# Editing a nanobody against a halobacterial output domain

The target is a halobacterial output domain-containing protein from Haloarculaceae: MPREPSDDDEQRGDPPGIVRAQIEPRSETADNEFLELVARLEGVDTTELPSLYREVNHTIENLFKTPPSSAAQMEVAFSYSGYRVTIDQRGNVKLVRVDDSGTA

The starting nanobody, numbered sequentially along its chain: QVQLQESGGGLVQAGGSLKLSCTASGLTSNNHIMGWFRQIARKKREFVASIIIIRDKTNYLDSVKGRFIISRDDAKNTLYLQMNSLKPEDTAVYYCAARDITRPGNYFSEYDYWGQGTQVTVSS

The two are predicted to dock like this:
């Protein structure tokens, strides 16, 4: 094997069902940016999505409003609209599609 | 650097079928929507079909629904357009395109990457 292939192995591309994106880490806009992101991934208007507030309350807003120390490396994780979602303090979003194809 | 290359165009009689391919290099994430557009002579380029990769969700121009099928082979990093029941009105240059659907401010009509196009000609 070449000497330095391991640094680039993780850049090969995400496994099926995973998307990585970036939102601005600002409490005033993060909920809307996240909703618009999911709407684009689903190919629908944001009004067709489940209520973010009812599903996760102010979780995203609070992550950015009074952020913990950057050393804490805080992440929030929740399920929304068929995705398992992780968002960190820098606004990095990971969405994992939860596939229901096993249920007819 | 993303590069798209179409193939599979040609001359076909009305009622016939053709399968277009688009090989993508440098497109390594699920972050994209991919699509087919066509340019009929003297008209604006028009949307034909798209697939949202993460969702595997397809959309079609109404006039091609039921005749055209968009699909993708992930192992080959290739997008396909199966065109059945072709009509002379389907004659056009067909383009493969891709857009990063996760970027804020991107709208559905603006694609970032385009192929060179492949001619499809349907004779009566």

All structures and binding outcomes here are computed predictions, not measurements.

## Mutant 1

What do p.Asn30His in CDR1 and p.Ile52Asp in CDR2 do to the starting design?

Result: The pair is predicted to weaken binding greatly, leaving no reliable pose. Originally, Asn30 hydrogen-bonds to the target backbone at Pro15 and Ile18, and Ile52 rests against target Leu41. A bulkier ring or a charge beside leucine could be responsible. The starting design remains the running best.

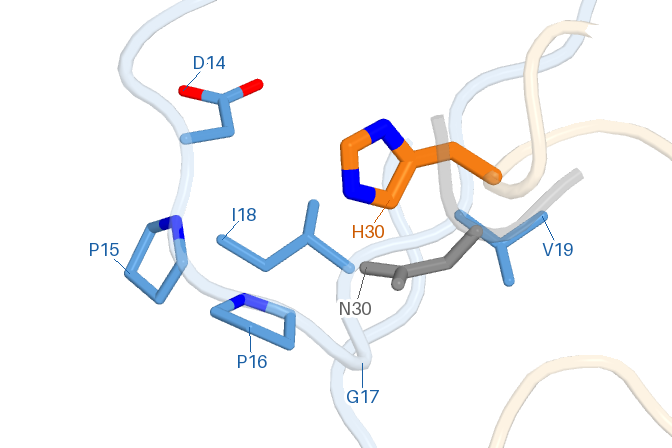
Edit p.Asn30His near target Pro15 and Ile18, with the old side chain gray, the new one orange and target residues blue. These views use one predicted model apiece and draw its polar contacts as dashes; the description keeps to bonds found in a majority of the models.

## Mutant 2

How does p.Asn30Pro fare with the CDR2 edit p.Asp56Ser?

Result: It scores below the running best and is dropped. Pro30 touches target Gly17 and Ile18, and binder Asn31 gains contact with target Val19, but proline cannot donate hydrogen bonds as Asn30 does. That loss is the likelier cause, since position 56 makes no lasting contact either way.

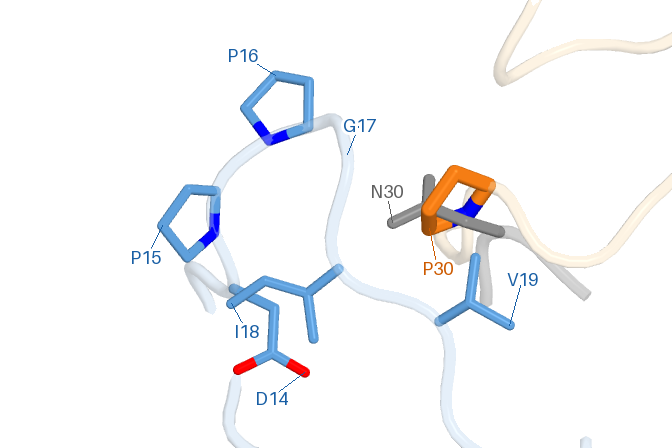
Edit p.Asn30Pro near target Gly17 and Ile18.

## Mutant 3

What happens when p.Asn30His joins p.Thr102Ser in CDR3?

Result: This mutant ranks far lower, with an uncertain pose, and is discarded. Thr102 lies against target Ala21 and Leu37, and serine lacks its methyl group. Histidine at 30 has now lost with two different partners, which casts suspicion on it without isolating it.

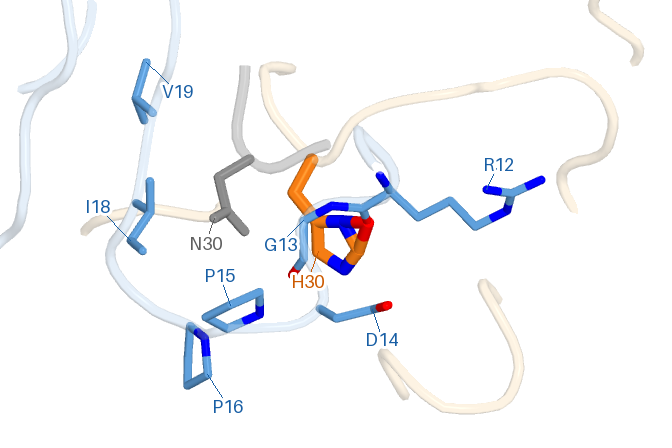
Edit p.Asn30His near target Pro15, Pro16 and Ile18.

## Mutant 4

What follows from p.Thr28Arg and p.Asn31Ser, both in CDR1?

Result: Together they are predicted to strengthen binding, and they become the running best. Where Thr28 only grazes the target's Gln11–Asp14 loop, Arg28 forms a salt bridge with Asp14. Ser31 gives up a hydrogen bond to the backbone of target Arg20 and just brushes Val19, while binder Ile101 gains contact with target Leu41. The charge pair is a plausible reason, though neither edit is tested alone.

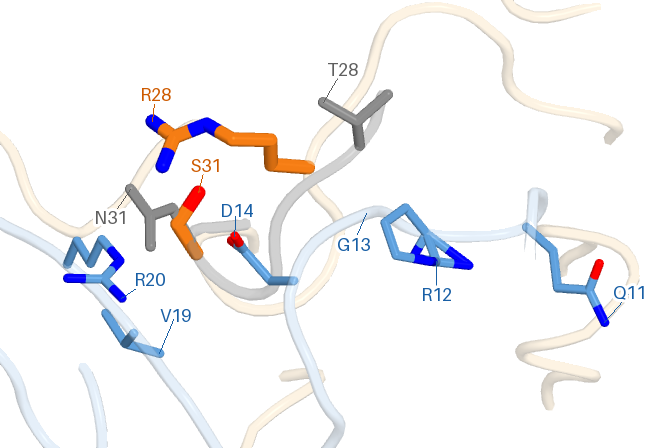
Edits p.Thr28Arg and p.Asn31Ser near target Asp14, Val19 and Arg20.

## Mutant 5

How does p.Ile101Val in CDR3 compare?

Result: Valine is predicted to destabilize the complex and is not kept. It retains the backbone hydrogen bond to target Arg40 and contact with Arg40 and Leu41, but neighboring Thr102 loses target Leu37. The shorter side chain may seat the loop less snugly.

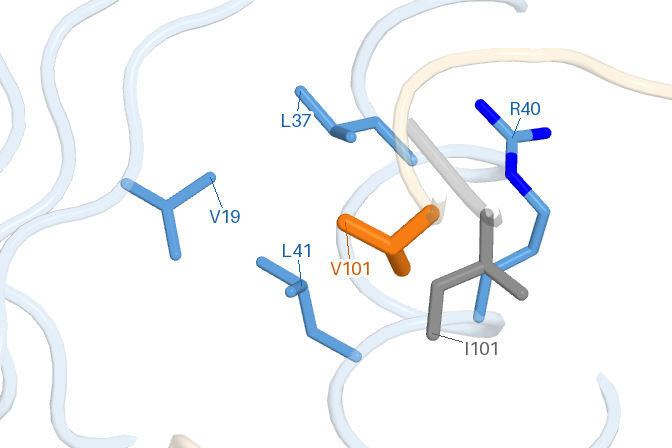
Edit p.Ile101Val near target Leu37, Arg40 and Leu41.

## Mutant 6

What is the effect of p.Ile52Ser with p.Arg55Tyr in CDR2?

Result: The mutant scores far below the running best, cannot be placed reliably and is dropped. Ile52 now only skims the target, whereas Arg55 lies against target Glu42 and Arg97 and forms a salt bridge with Glu42. Neutral tyrosine cannot supply that bridge, making it the stronger suspect.

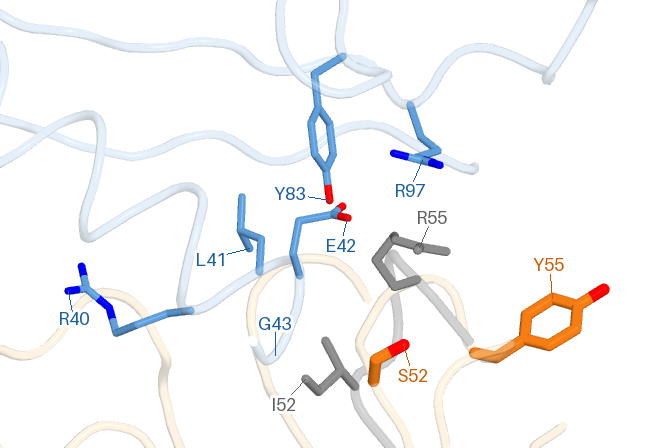
Edits p.Ile52Ser and p.Arg55Tyr, overlaid on the earlier pose, near target Glu42 and Arg97.

## Mutant 7

What does p.Ile101Leu do?

Result: The nanobody is predicted to bind more tightly, and Leu101 joins the running best. It makes the same contacts with target Arg40 and Leu41 as isoleucine. Elsewhere, binder Ser31 settles against target Val19, although binder Arg99 approaches the like-charged target Arg40. Leucine branches farther from the backbone than isoleucine or valine, which may fit this helix surface better.

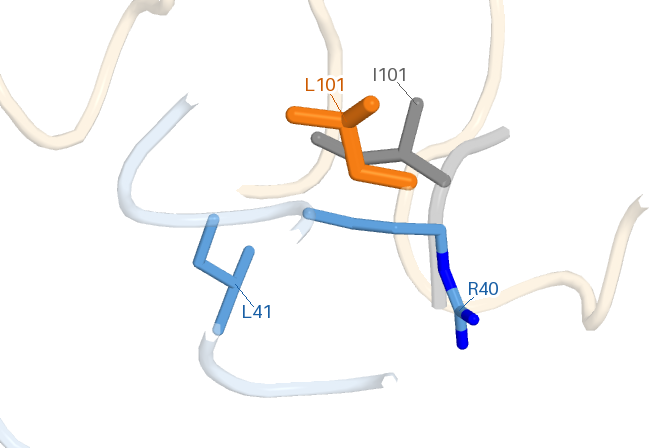
Edit p.Ile101Leu beside target Arg40 and Leu41.

## Mutant 8

How do p.Asn30Ile and the CDR2 edit p.Ile54Lys fare?

Result: They are predicted to destabilize the complex severely, leaving no dependable pose, and both are dropped. Isoleucine lacks Asn30's hydrogen-bonding amide. Ile54 nestles among target Gly17, Val19, Leu41 and Arg97, where lysine would bring a positive charge to a largely nonpolar patch beside an arginine.

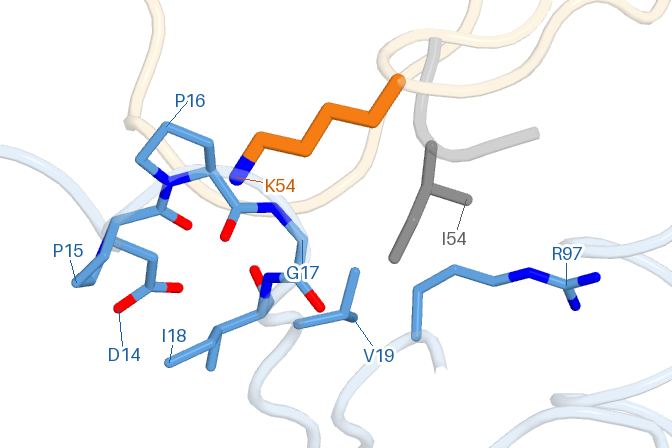
Edit p.Ile54Lys, overlaid on the earlier pose, near target Gly17, Val19 and Arg97.

## Mutant 9

What comes of p.Ile52Gln with p.Ile54Met?

Result: The pair ranks much lower and is set aside. Gln52 adds a hydrogen bond to the backbone of target Leu41. Met54 keeps target Gly17 and Val19 but trades Leu41 and Arg97 for Tyr83. The new bond may be too little compensation for that altered packing.

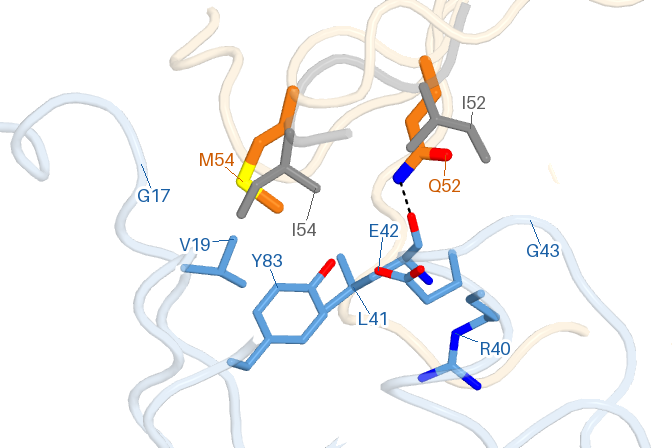
Edits p.Ile52Gln and p.Ile54Met near target Val19, Leu41 and Tyr83.

## Mutant 10

What happens when p.Arg55Tyr accompanies p.Gly105Thr in CDR3?

Result: The edits are predicted to weaken binding sharply, with no trustworthy pose, and neither is kept. The charge that pairs with target Glu42 is again removed. Gly105 only brushes target Arg40, and threonine's share of the effect is unknown.

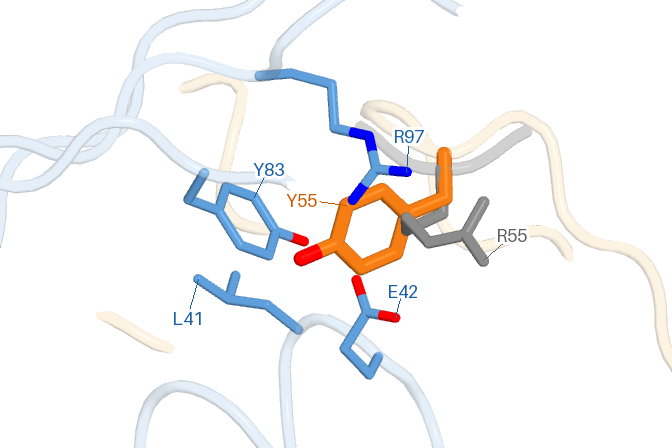
Edit p.Arg55Tyr, overlaid on the earlier pose, near target Glu42 and Arg97.

## Mutant 11

How does p.Arg55Phe perform with p.Arg103Tyr in CDR3?

Result: Scoring far below the running best and lacking a reliable pose, this mutant is discarded. Phenylalanine cannot form a salt bridge with target Glu42 either. Arg103 bonds to target Arg40 through its backbone, which tyrosine could in principle also do, so suspicion falls mainly on position 55.

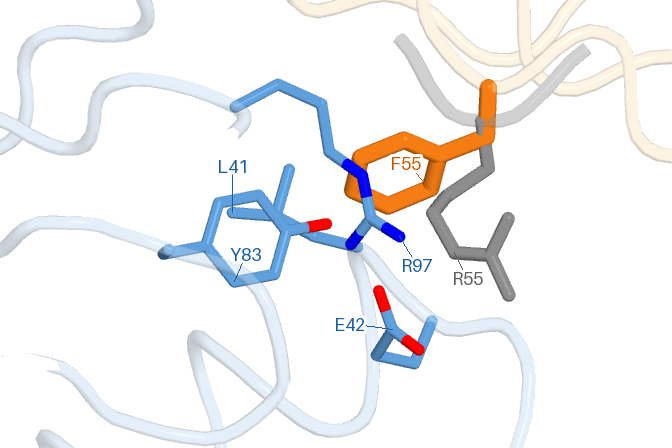
Edit p.Arg55Phe, overlaid on the earlier pose, near target Glu42 and Arg97.

## Mutant 12

What does p.Arg55Tyr do alone?

Result: The nanobody is predicted to bind far more weakly, again without a dependable pose, so Arg55 stays. This edit suffices for a large loss. Pairing with target Glu42 apparently outweighs any repulsion from nearby target Arg97, though the ring's shape may also matter.

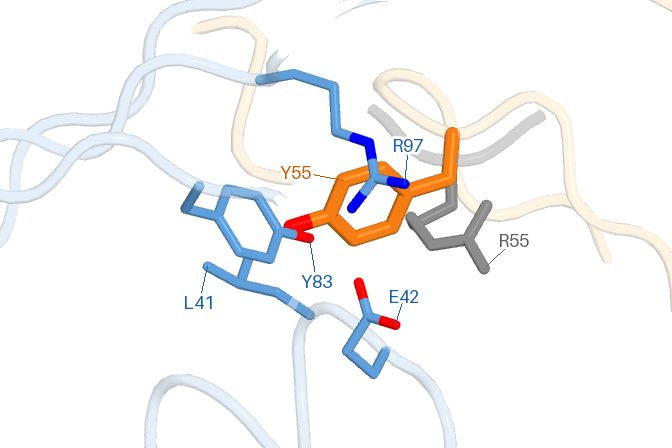
Edit p.Arg55Tyr, overlaid on the earlier pose, near target Leu41, Glu42 and Arg97.

## Mutant 13

What is the effect of p.Tyr107Ser and p.Tyr111Glu in CDR3?

Result: The pair ranks higher and becomes the running best. Neither position holds a steady target contact before or after, so direct contacts do not explain the gain. Binder Arg99 is no longer close to target Arg40, which might ease repulsion.

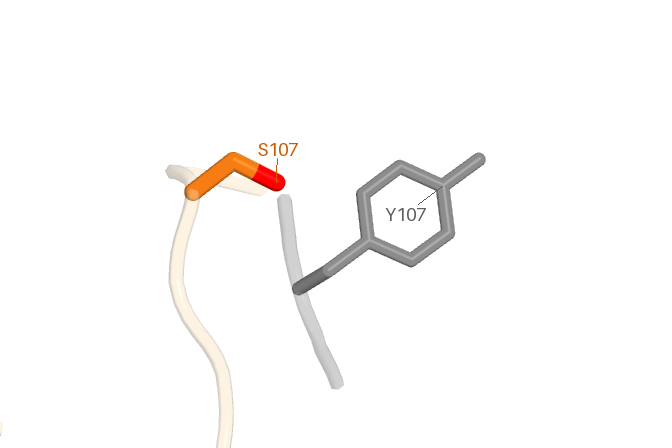
Edit p.Tyr107Ser, with the old binder overlaid on the new pose and no target residue near enough to draw.

## Mutant 14

How do p.Leu101Ala and p.Pro104Glu in CDR3 compare?

Result: They are predicted to destabilize the complex greatly and are dropped. Ala101 keeps target Arg40 but loses Leu41. Pro104 only grazes Arg40, whereas Glu104 sits near the like-charged target Glu33, and binder Arg99 again approaches Arg40. Lost packing and repulsion probably outweigh a new hydrogen bond from binder Asn30 to the backbone of target Asp14.

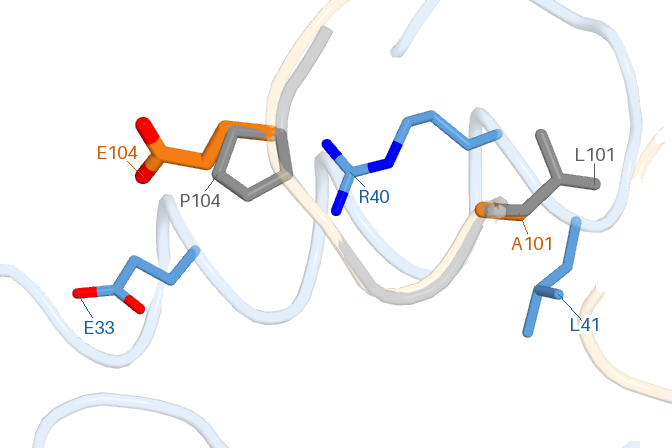
Edits p.Leu101Ala and p.Pro104Glu near target Glu33, Arg40 and Leu41.

## Mutant 15

What follows from p.Ser31Leu?

Result: This single edit is predicted to weaken binding greatly, so Ser31 stays. Serine rests against target Val19, but leucine has no steady contact. Binder Asn30 also loses its bond to target Ile18, and binder Ile54 loses target Val19 and Leu41. The larger side chain may push both loops out of place.

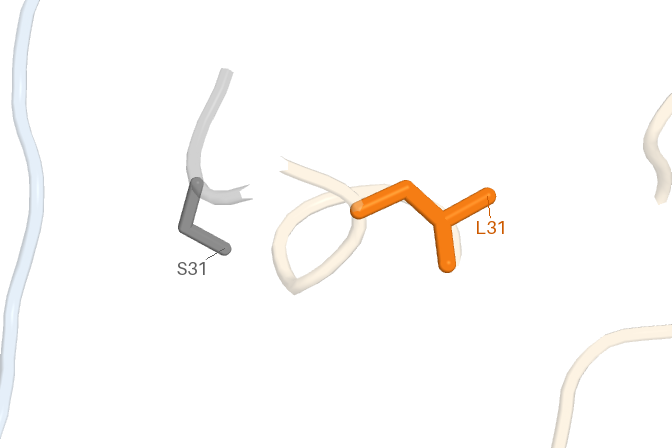
Edit p.Ser31Leu, with the old binder overlaid on the new pose and no target residue near enough to draw.

## Mutant 16

What do p.Ile52Tyr and p.Lys57Asn do in CDR2?

Result: The mutant ranks far lower and is not kept. Tyr52 gains contact with target Gly43, but Asn57 lacks Lys57's hydrogen bonds to the target backbone at Glu42 and Gly43. Binder Ile54 also loses target Gly17 and Val19. Either added bulk at 52 or shorter reach at 57 could be responsible.

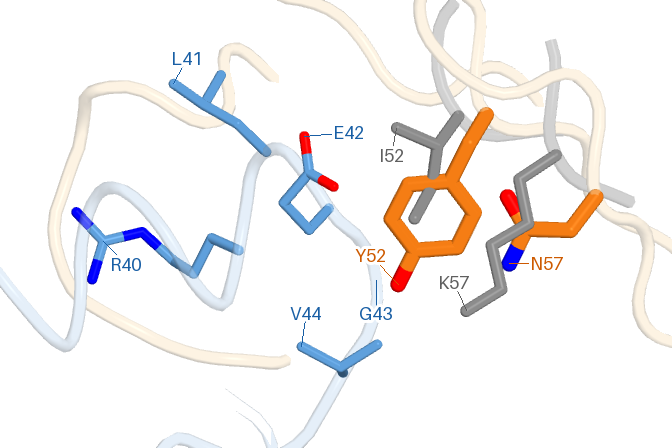
Edits p.Ile52Tyr and p.Lys57Asn near target Glu42 and Gly43.

## Mutant 17

How does p.Ser31Tyr fare with p.Gly105Ala?

Result: It scores well below the running best and is discarded. Tyr31 still meets target Val19, and Ala105 skims target Arg40 as glycine does. These unchanged contacts do not explain the large drop, though bulk at 31 remains a suspect.

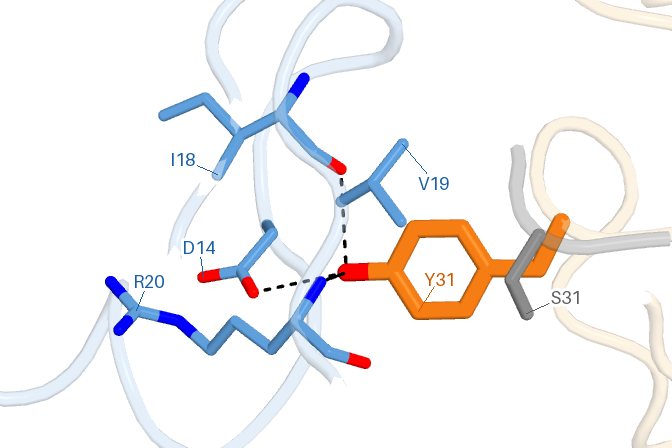
Edit p.Ser31Tyr near target Ile18, Val19 and Arg20.

## Mutant 18

What comes of p.Ser31Met with p.Ile54Phe?

Result: This mutant is predicted to bind much more weakly and is dropped. Met31 keeps target Val19, but Phe54 retains only target Leu41, losing Gly17, Val19 and Arg97. Binder Asn30 loses its bond to target Ile18, and binder Thr102 loses target Leu37. Two larger side chains may crowd the area around Val19.

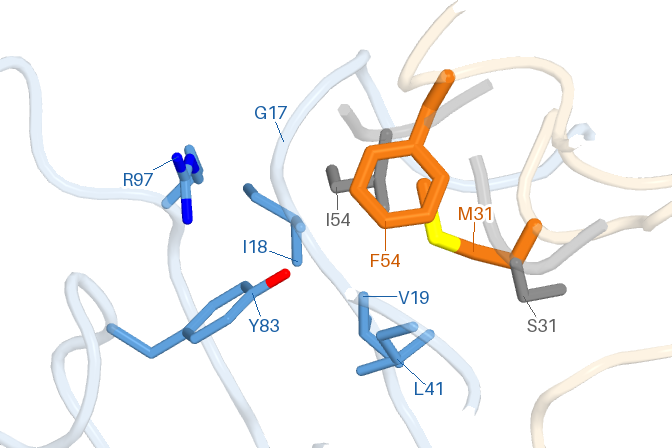
Edits p.Ser31Met and p.Ile54Phe near target Val19, Leu41 and Arg97.

## The final design

Mutant 13 is the overall best, ranking far higher than the start with a confidently predicted interface. It carries p.Thr28Arg, p.Asn31Ser, p.Ile101Leu, p.Tyr107Ser and p.Tyr111Glu.

Its sequence: QVQLQESGGGLVQAGGSLKLSCTASGLRSNSHIMGWFRQIARKKREFVASIIIIRDKTNYLDSVKGRFIISRDDAKNTLYLQMNSLKPEDTAVYYCAARDLTRPGNSFSEEDYWGQGTQVTVSS

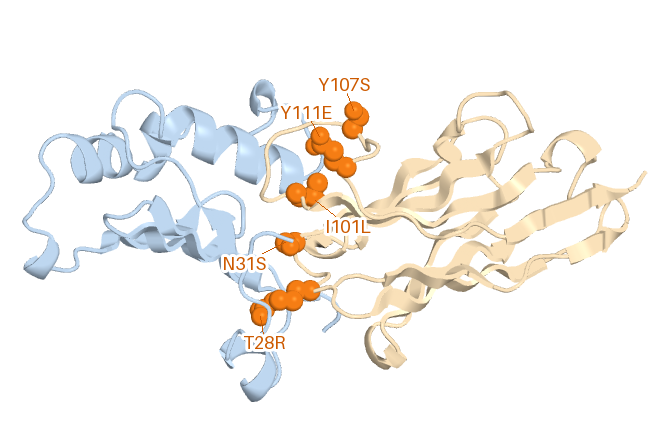
The final complex, with the target pale blue, the binder pale orange and side chains that differ from the start as orange spheres.

## What this target wants from a binder

The predictions favor aliphatic packing flanked by polar contacts. Binder Ile54 covers the target's Val19–Leu41 patch, Leu101 meets Arg40 and Leu41, and Thr102 lies against Ala21 and Leu37. Positive side chains suit the acidic sites, with binder Arg55 at target Glu42 and Arg28 at Asp14. Binder Asn30 and Lys57 hydrogen-bond to exposed target backbone, while the backbones of binder residues 101 and 103 bond to target Arg40. Position 31 appears to need a small residue such as serine.

The clearest things to avoid, each isolated by a single edit, are leucine at 31, tyrosine at 55 and valine at 101. Paired edits also caution, less firmly, against replacing binder Asn30, Ile52, Ile54 or Lys57, and against placing an acidic residue near target Glu33.